# Designing a minibinder against bleomycin resistance protein

The target is the bleomycin resistance protein from Flavobacterium.

Target sequence: MIEHIHPKLPMRNRAQTVEFYEKFLKFADVSAMPYPEYLILEKDNCELHFFLFENLVPEENYGQIYLRVRDIKSFYNELLSRNVPIHPNGNLEEKPWGQLEFSMLDPDNNLLTFGESL

Starting binder sequence: MEFRVAAAEIDDEYTITAWAKKRGRWFVSIFLVIDSLNDLESEFVGEFMRDMEKYFGDEFDEDAKEVALELVEEILEQLQ

Predicted complex (target, then binder):
């Protein structure tokens, strides 16, 4: 029995990752002490985990997650109203696979894709 | 090389993101959080020139600094 899946992504700087996800996406740091090289963020009962990898080369990072969201147009427009940076080619768009999607890159080049079924 | 910038003021801080496109792929090259726009030019230009040195080796093109300053102007326009 598998109960949950939590993505694990690399980060180069713990404080920077916390700042990006808290400021832009309103995740909360729920990490237990004393593990400073690991980060657990939570939003809407979903968890993202990060492990410290100081020597990561961002151009070589293919870390990706897909976040299924409800009311994606409202979510996207709220992000735009706060000038939250959207992926340069990742504006909200209907995709051939029946999803309305947009995307963001975090500071370590992890790709966040947000989607809702059409 | 293609660059884009985005800037936001959130909770009395300025958040600066710069993307570069290399070999058809976008990546975040700069992510800065600063308390004051007085620090913007020095911090952003410093990071940009460091990234350009990484990709161009020891030879900096003087045009790279001018590109950085143009991006700073775009950042300021987004914030004002």
């Amino acid at each position: 029995m598998i109960e949950h899946i939590h993505p694990k992504l690399p980060m180069r700087n713990r404080a920077q990752t916390v700042e990006f996800y808290e400021k832009f996406l309103k995740f909360a740091d729920v990490s237990a002490m004393p593990y400073p090289e690991y980060l657990i963020l939570e939003k809407d009962n979903c968890e993202l985990h990060f492990f410290l990898f100081e020597n990561l080369v961002p151009e070589e990072n293919y870390g990706q997650i897909y976040l299924r969201v409800r009311d994606i147009k409202s979510f996207y427009n709220e992000l735009l109203s706060r000038n939250v940076p959207i992926h340069p080619n990742g504006n909200l768009e209907e995709k051939p696979w029946g999803q309305l999607e947009f995307s963001m890159l975090d500071p370590d080049n992890n790709l966040l894709t947000f989607g809702e079924s059409l | 090389m293609e660059f884009r910038v985005a800037a936001a003021e959130i909770d009395d801080e300025y958040t600066i993101t710069a993307w570069a496109k290399k070999r058809g792929r976008w990546f975040v090259s700069i992510f800065l959080v600063i308390d004051s726009l007085n620090d913007l030019e020095s911090e952003f230009v410093g990071e940009f020139m460091r990234d350009m040195e990484k990709y161009f080796g020891d030879e900096f093109d003087e045009d790279a600094k001018e590109v950085a300053l143009e991006l700073v102007e775009e950042i300021l326009e987004q914030l004002q």

All structures and binding effects here are computed rather than measured, so they may be mistaken.

## The target's Q16–F24 helix and H87–N89 loop

Round 1. Binder E13 forms a salt bridge with target K23 but lies near the like-charged E19, while binder F31 rests against target Q16, F20, F24 and P107. What do E13R and F31I do together?

Result: Predicted binding is much weaker, and the starting design remains the current lead. The variant cannot be placed reliably on the target, so there are no new contacts to interpret, and neither change can be blamed alone.

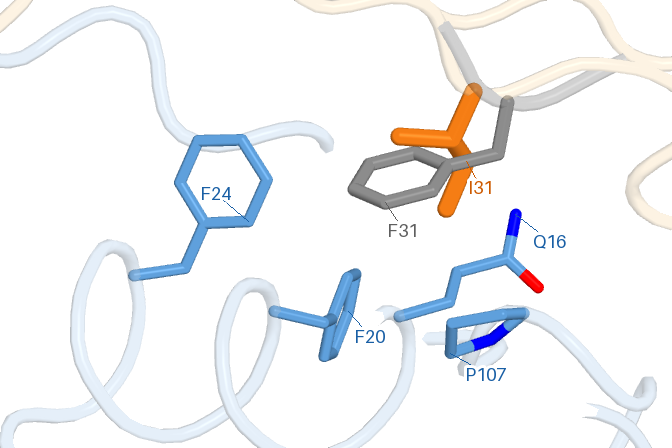
F31I beside target Q16, F20, F24 and P107, with the old side chain gray, the new one orange and target residues blue. Only one of the repeated predictions is pictured each time, with dashes for its possible hydrogen bonds; a bond that most other predictions lack is treated as absent in the text.

Round 2. T15, on the binder's second strand, touches target F24. How does T15Y fare?

Result: The modelled interface improves greatly, and this becomes the current lead. Y15 lies against target E19, K23 and F24 and hydrogen-bonds to E19. Its ring probably covers helix surface that threonine cannot reach, while presenting a hydroxyl to the carboxylate. Nearby, binder D11 replaces E13 as the salt-bridge partner of target K23, and binder V33 leaves target E19.

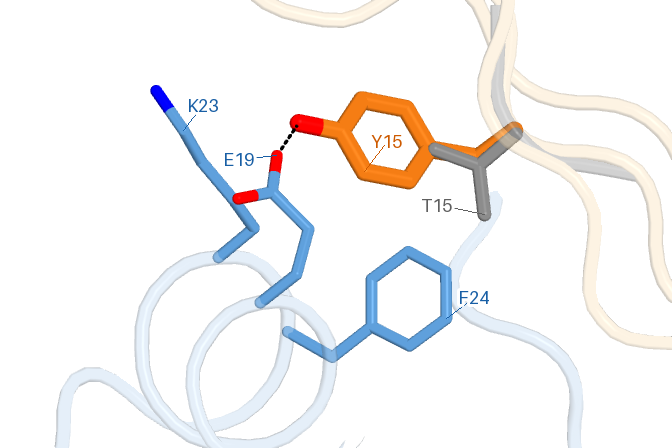
T15Y with target E19, K23 and F24.

Round 3. W26, on the binder's third strand, lies against target H87 and P88. What follows from W26D?

Result: Computed binding drops sharply, so W26 stays. The aspartate keeps target H87 and hydrogen-bonds to N89, but loses P88. Binder R4 picks up that proline, while binder T17 loses target P85. A small charged group apparently cannot replace a broad ring on this loop, even with an added hydrogen bond.

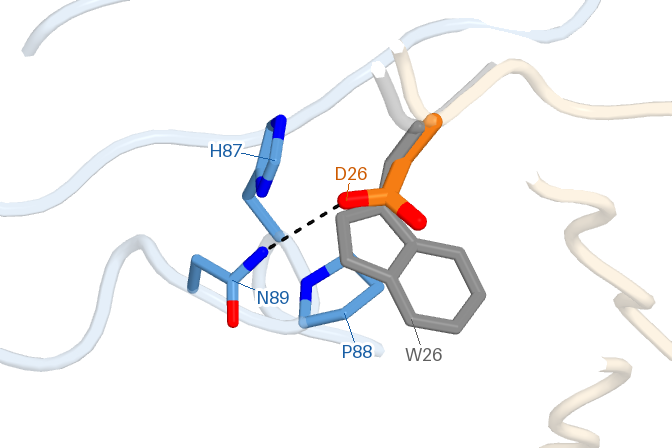
W26D with target H87, P88 and N89.

Round 4. Binder Y15 engages target E19, K23 and F24, binder W26 covers target H87 and P88, and binder F27 meets target N109. What happens with Y15R, W26P and F27G?

Result: The calculation strongly disfavors the set, which is dropped. No dependable bound arrangement emerges. Three aromatic side chains vanish at once, and proline and glycine both tend to destabilize strands, so packing and folding may each suffer.

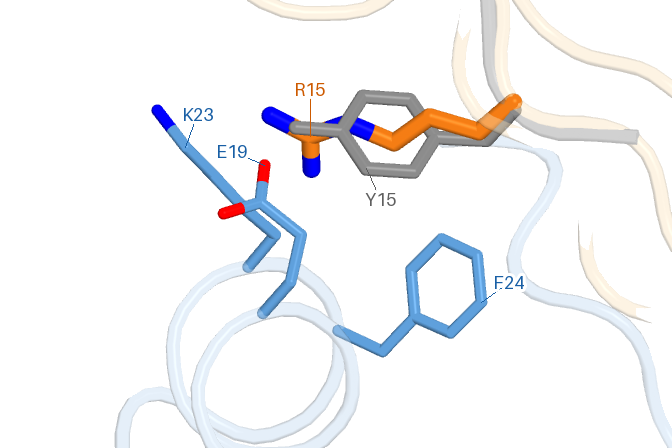
Y15R laid onto the earlier design's pose, with target E19, K23 and F24.

Round 5. Binder E13 still sits near the negative charge of target E19. Binder A18, in the second strand, and A68, in the second helix, have no lasting target contact. How do E13R, A18V and A68G compare with the current lead?

Result: Predicted binding is stronger, and all three carry forward. R13 forms a salt bridge with target E19, while V18 and G68 stay off the interface. Binder F27 loses target N109, and binder V28 loses target P107. Turning repulsion into attraction is the likeliest benefit, though it is not isolated. Since E13R is accommodated here, F31I becomes the main suspect in round 1.

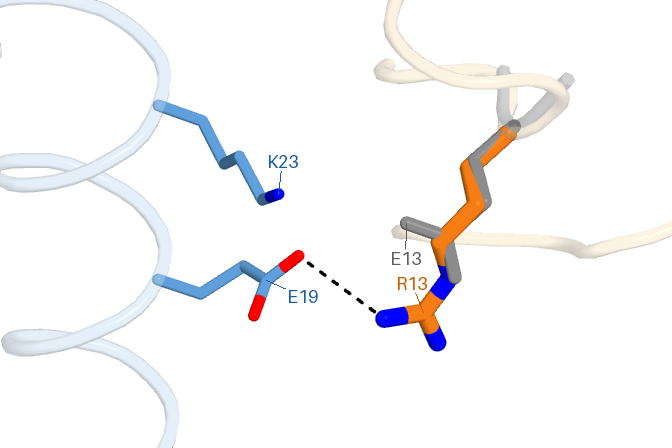
E13R with target E19 and K23.

## The binder's first strand and second helix

Round 6. On the binder's first strand, A6 touches target P85 and A7 only grazes target N83. What is the effect of A6F and A7Y?

Result: The pair comes out behind in the prediction and is set aside. F6 still meets P85, Y7 still skims N83, and binder W19 gains target I86. The larger rings find no new partners, but the contacts do not explain the decline.

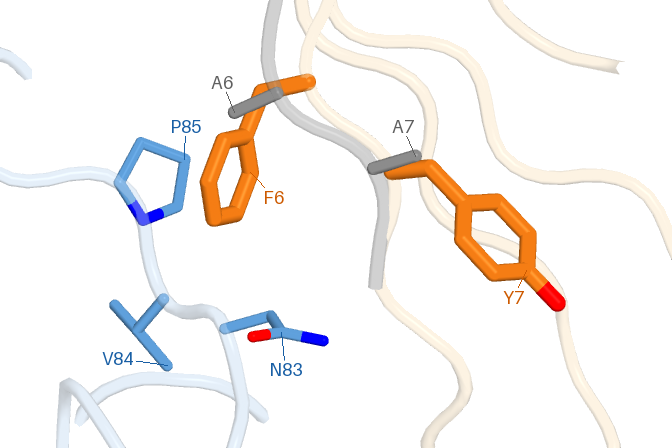
A6F and A7Y with target N83, V84 and P85.

Round 7. K65, in the binder's second helix, makes no persistent contact with the target. Does K65E matter?

Result: Computed binding is essentially unchanged, and the current lead stands. E65 also stays clear of the target, which probably explains why reversing the charge has so little effect.

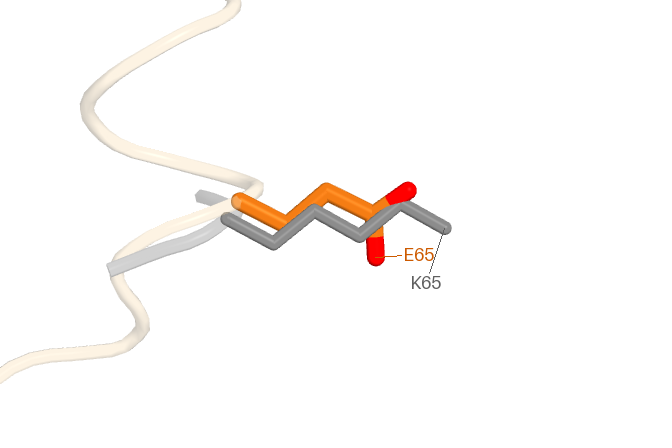
K65E, with no target residue near enough to draw.

## The target's P58–Y62 stretch, N109 and Q16–F24 helix

Round 8. Binder A8 touches target N83, and binder R13 pairs with target E19. Binder R25 hydrogen-bonds to the target backbone at E59 and N61 and leans on Y62. What do A8G, R13Y and R25K bring?

Result: The modelled interface deteriorates markedly, and none is kept. G8 and K25 only brush their former partners, and Y13 has no stable contact. Lysine preserves the charge at 25, so arginine's reach and branched hydrogen-bond donors may be what holds that site. With three sites loosened together, the share of each is unknown.

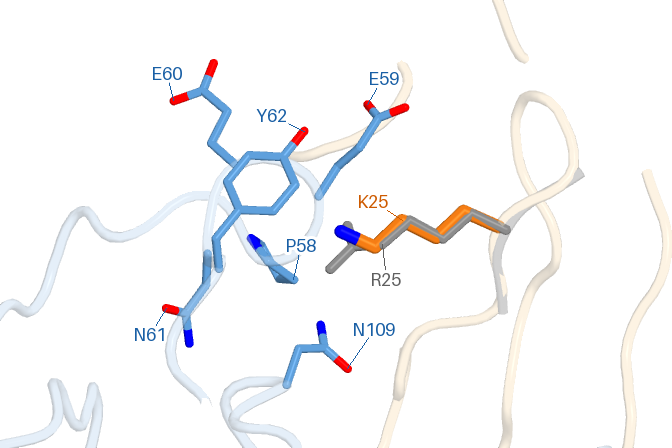
R25K with the surrounding target residues, including E59, N61 and Y62.

Round 9. Binder R13 pairs with target E19, and binder F27 now rests on target E59. Binder F31 covers target Q16, F20, F24 and P107, with a backbone hydrogen bond to Q16. Where do R13A, F27V and F31L leave the design?

Result: Predicted binding is weaker, so the current lead is retained. A13 loses the salt bridge, V27 touches target N109, and L31 keeps only F20 and P107. The missing charge pair and the reduced coverage at 31 are both plausible causes.

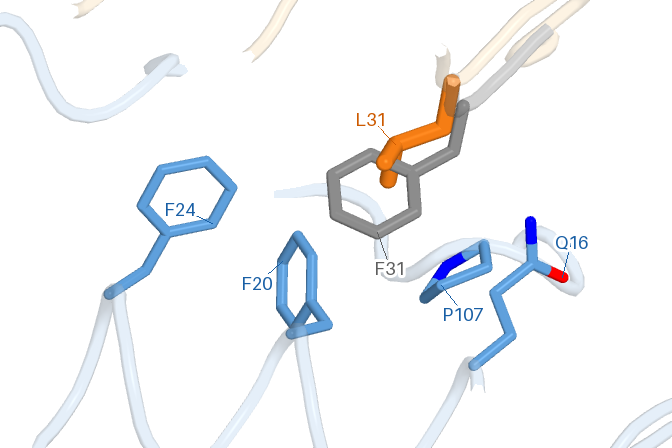
F31L with target Q16, F20, F24 and P107.

Round 10. Binder A7 skims target N83, while binder R13 and Y15 both engage target E19, with Y15 also covering K23 and F24. What comes of A7L, R13M and Y15D?

Result: The variant falls far behind in the prediction and is discarded. L7 remains marginal, M13 loses the salt bridge, and D15 keeps F24 but puts a negative charge beside E19. Replacing both polar partners of E19 with a repulsion probably outweighs the packing gained by binder A8, I10 and V28.

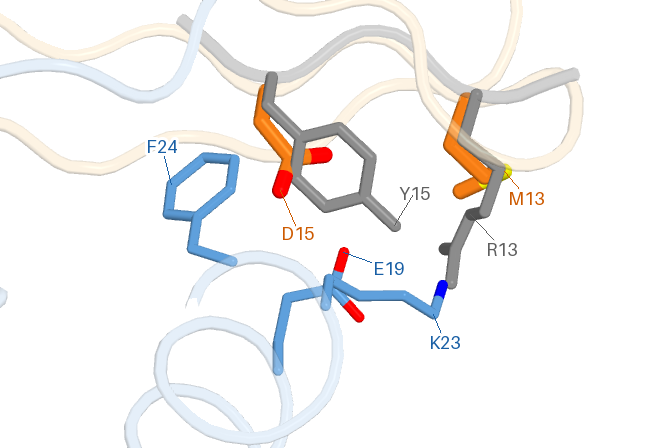
Y15D and R13M with target E19, K23 and F24.

Round 11. Binder F27 lies against target E59, and D51, in the binder's first helix, has no regular target partner. How does the design respond to F27T and D51N?

Result: Computed binding goes up, and both changes enter the current lead. T27 meets target N109, while N51 remains without a partner. Binder R25 gains a hydrogen bond to target Y62, binder V28 regains target P107, and binder Y55 reaches target V57. A smaller, strand-friendly residue at 27 may let its neighbors settle closer, although removing the charge at 51 could also contribute.

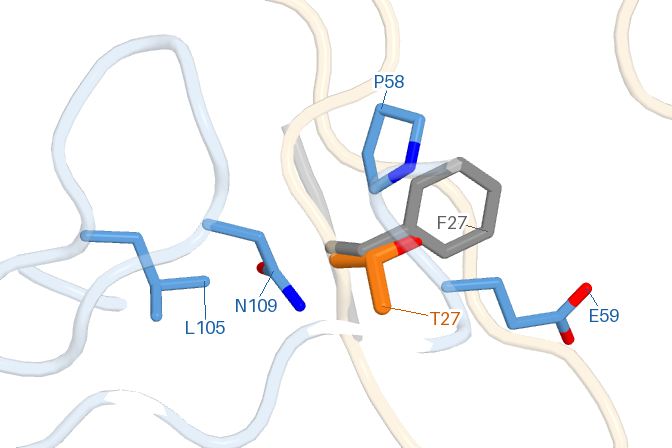
F27T with target P58, E59, L105 and N109.

## The surface around target F24 and P107

Round 12. Binder F31 spans target Q16, F20, F24 and P107. What does F31T do alone?

Result: The modelled interface deteriorates, and F31 stays. Threonine keeps the backbone hydrogen bond to Q16 and still touches Q16 and P107, but loses both target phenylalanines. Binder V28 also slips off P107. As the isoleucine and leucine variants suggest, this site seems to need a large aromatic side chain to reach F20 and F24 together.

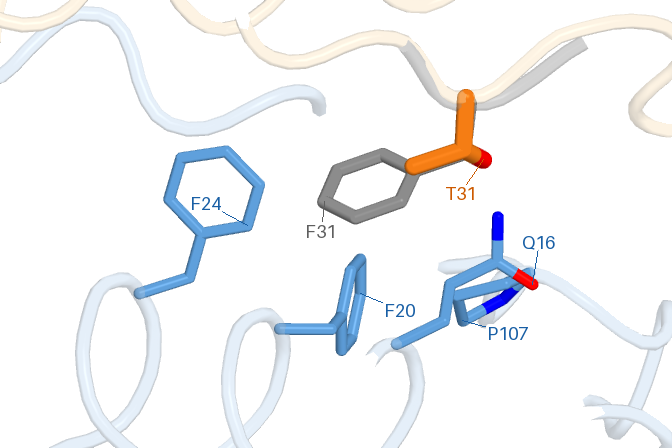
F31T with target Q16, F20, F24 and P107.

Round 13. Binder Y15 hydrogen-bonds to target E19 and lies along E19, K23 and F24. What happens with Y15D by itself?

Result: The calculation disfavors it, and tyrosine remains. D15 touches E19 and F24 but loses the hydrogen bond and K23. Binder I10 picks up target K23, and binder F31 and V33 pick up target E19, apparently too little to offset the lost ring and the neighboring like charges. The steeper fall in round 10 hints that its other changes cost something too, though the backgrounds differ.

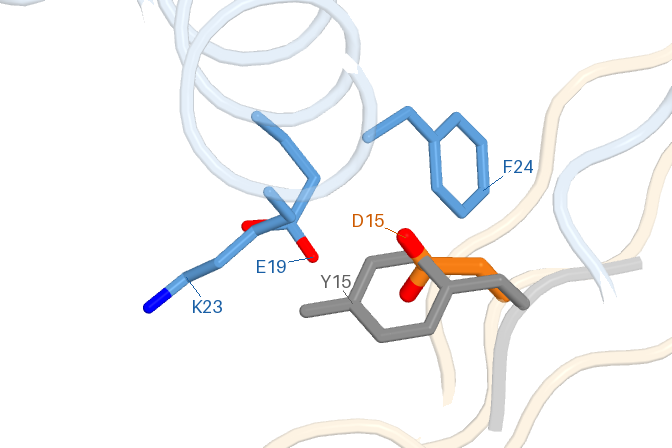
Y15D with target E19, K23 and F24.

Round 14. Binder Y15 has the same helix contacts. Binder V28 sits against target L105 and P107, and its backbone hydrogen-bonds to target N109. How do Y15N and V28T perform?

Result: Computed binding goes down, and neither is adopted. N15 keeps F24 and the hydrogen bond to E19, but no longer packs against E19 or K23. T28 retains P107 and N109 and hydrogen-bonds to the backbone of target D106, but loses L105. Binder F31 and V33 gain target E19. Hydrogen bonds seem not to compensate for lost nonpolar packing at one or both sites.

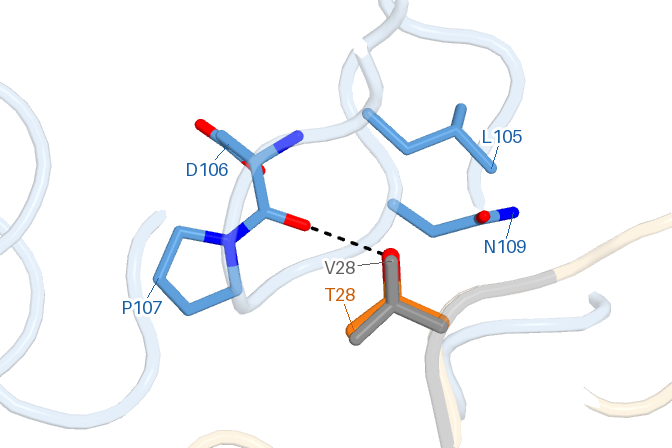
V28T with target L105, D106, P107 and N109.

## The edge around target K23, R82 and P85

Round 15. D11, in a binder loop, forms a salt bridge with target K23. What does D11Q do?

Result: Predicted binding stays about level, and the current lead keeps D11. Q11 only grazes K23, and binder A6 loses target P85. This salt bridge appears to contribute little, as is common for charge pairs exposed to water.

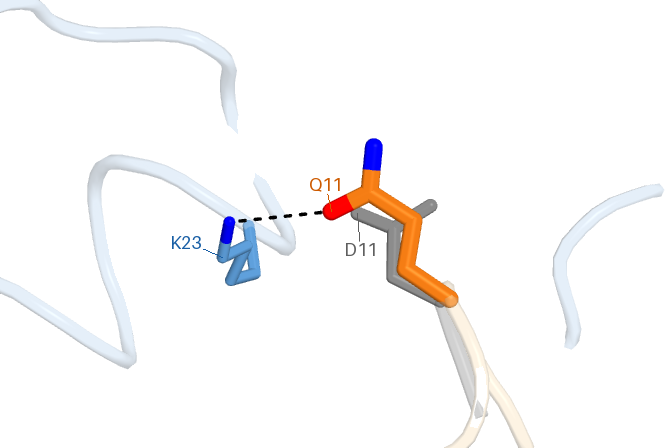
D11Q with target K23.

Round 16. Binder A6 touches target P85, binder I10 touches target F24, and binder Y15 engages target E19, K23 and F24. What is the outcome of A6E, I10L and Y15L?

Result: Predicted binding is far weaker, and the set is dropped. E6 keeps P85, L10 adds target K23 and R82, and binder V33 gains target E19. L15 keeps K23 and F24 but loses E19 entirely, consistent with position 15 needing both a ring and a hydrogen-bond donor. A charge against the nonpolar P85 may add to the cost.

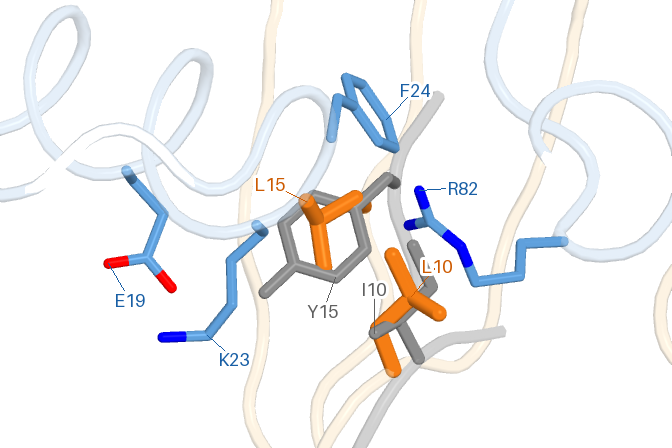
Y15L and I10L with target E19, K23, F24 and R82.

Round 17. Binder I10 meets target F24, binder D11 pairs with target K23, and binder F31 covers target Q16, F20, F24 and P107. How do I10L, D11N and F31W fare?

Result: The variant roughly ties in the prediction, leaving the current lead in place. W31 keeps the phenylalanine's contacts and adds target E19, L10 adds target R82, and N11 only brushes K23. Binder A6 and T17 lose target P85. Tryptophan seems tolerated at 31, though gains and losses among the changes could cancel.

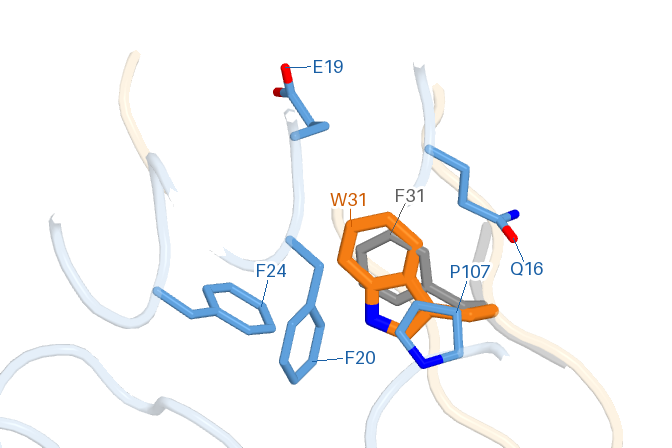
F31W with target Q16, E19, F20, F24 and P107.

## The whole interface

The best design overall comes from round 11 and carries E13R, T15Y, A18V, F27T, D51N and A68G. Its predicted binding is much stronger than that of the start, and its interface is modelled with confidence.

Final binder sequence: MEFRVAAAEIDDRYYITVWAKKRGRWTVSIFLVIDSLNDLESEFVGEFMRNMEKYFGDEFDEDAKEVGLELVEEILEQLQ

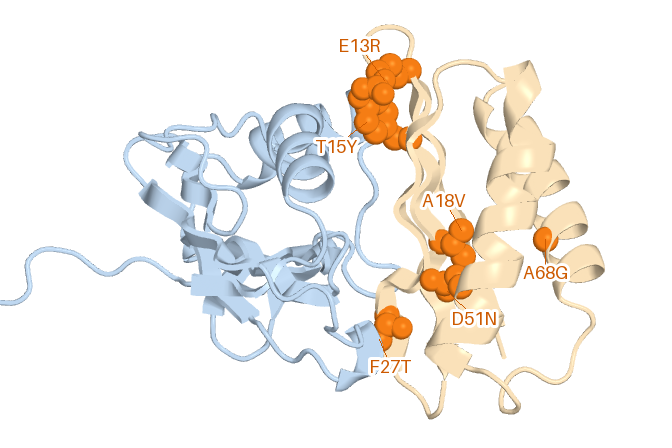
The final complex, with the target pale blue, the binder pale orange and side chains that differ from the start as orange spheres.

The predictions favor aromatic side chains at three binder positions, each supported by a single change. Position 15 suits tyrosine, which covers target K23 and F24 while hydrogen-bonding to E19. Position 26 suits tryptophan against target H87 and P88. Position 31 suits phenylalanine, or perhaps tryptophan, spanning target F20 and F24.

With less certainty, because the changes come in groups, they favor arginine at 13 for target E19, arginine at 25 for the target's E59–Y62 stretch, threonine at 27 beside target N109, and valine at 28 against target L105 and P107. The charges at binder 11 and 65 appear to matter little.

The calculations disfavor shrinking the three aromatic anchors, placing aspartate at 15 or 26, and putting bulky rings at 6 and 7 together. They also suggest avoiding negative charge beside target E19, and hydrogen bonds gained at the expense of nonpolar packing.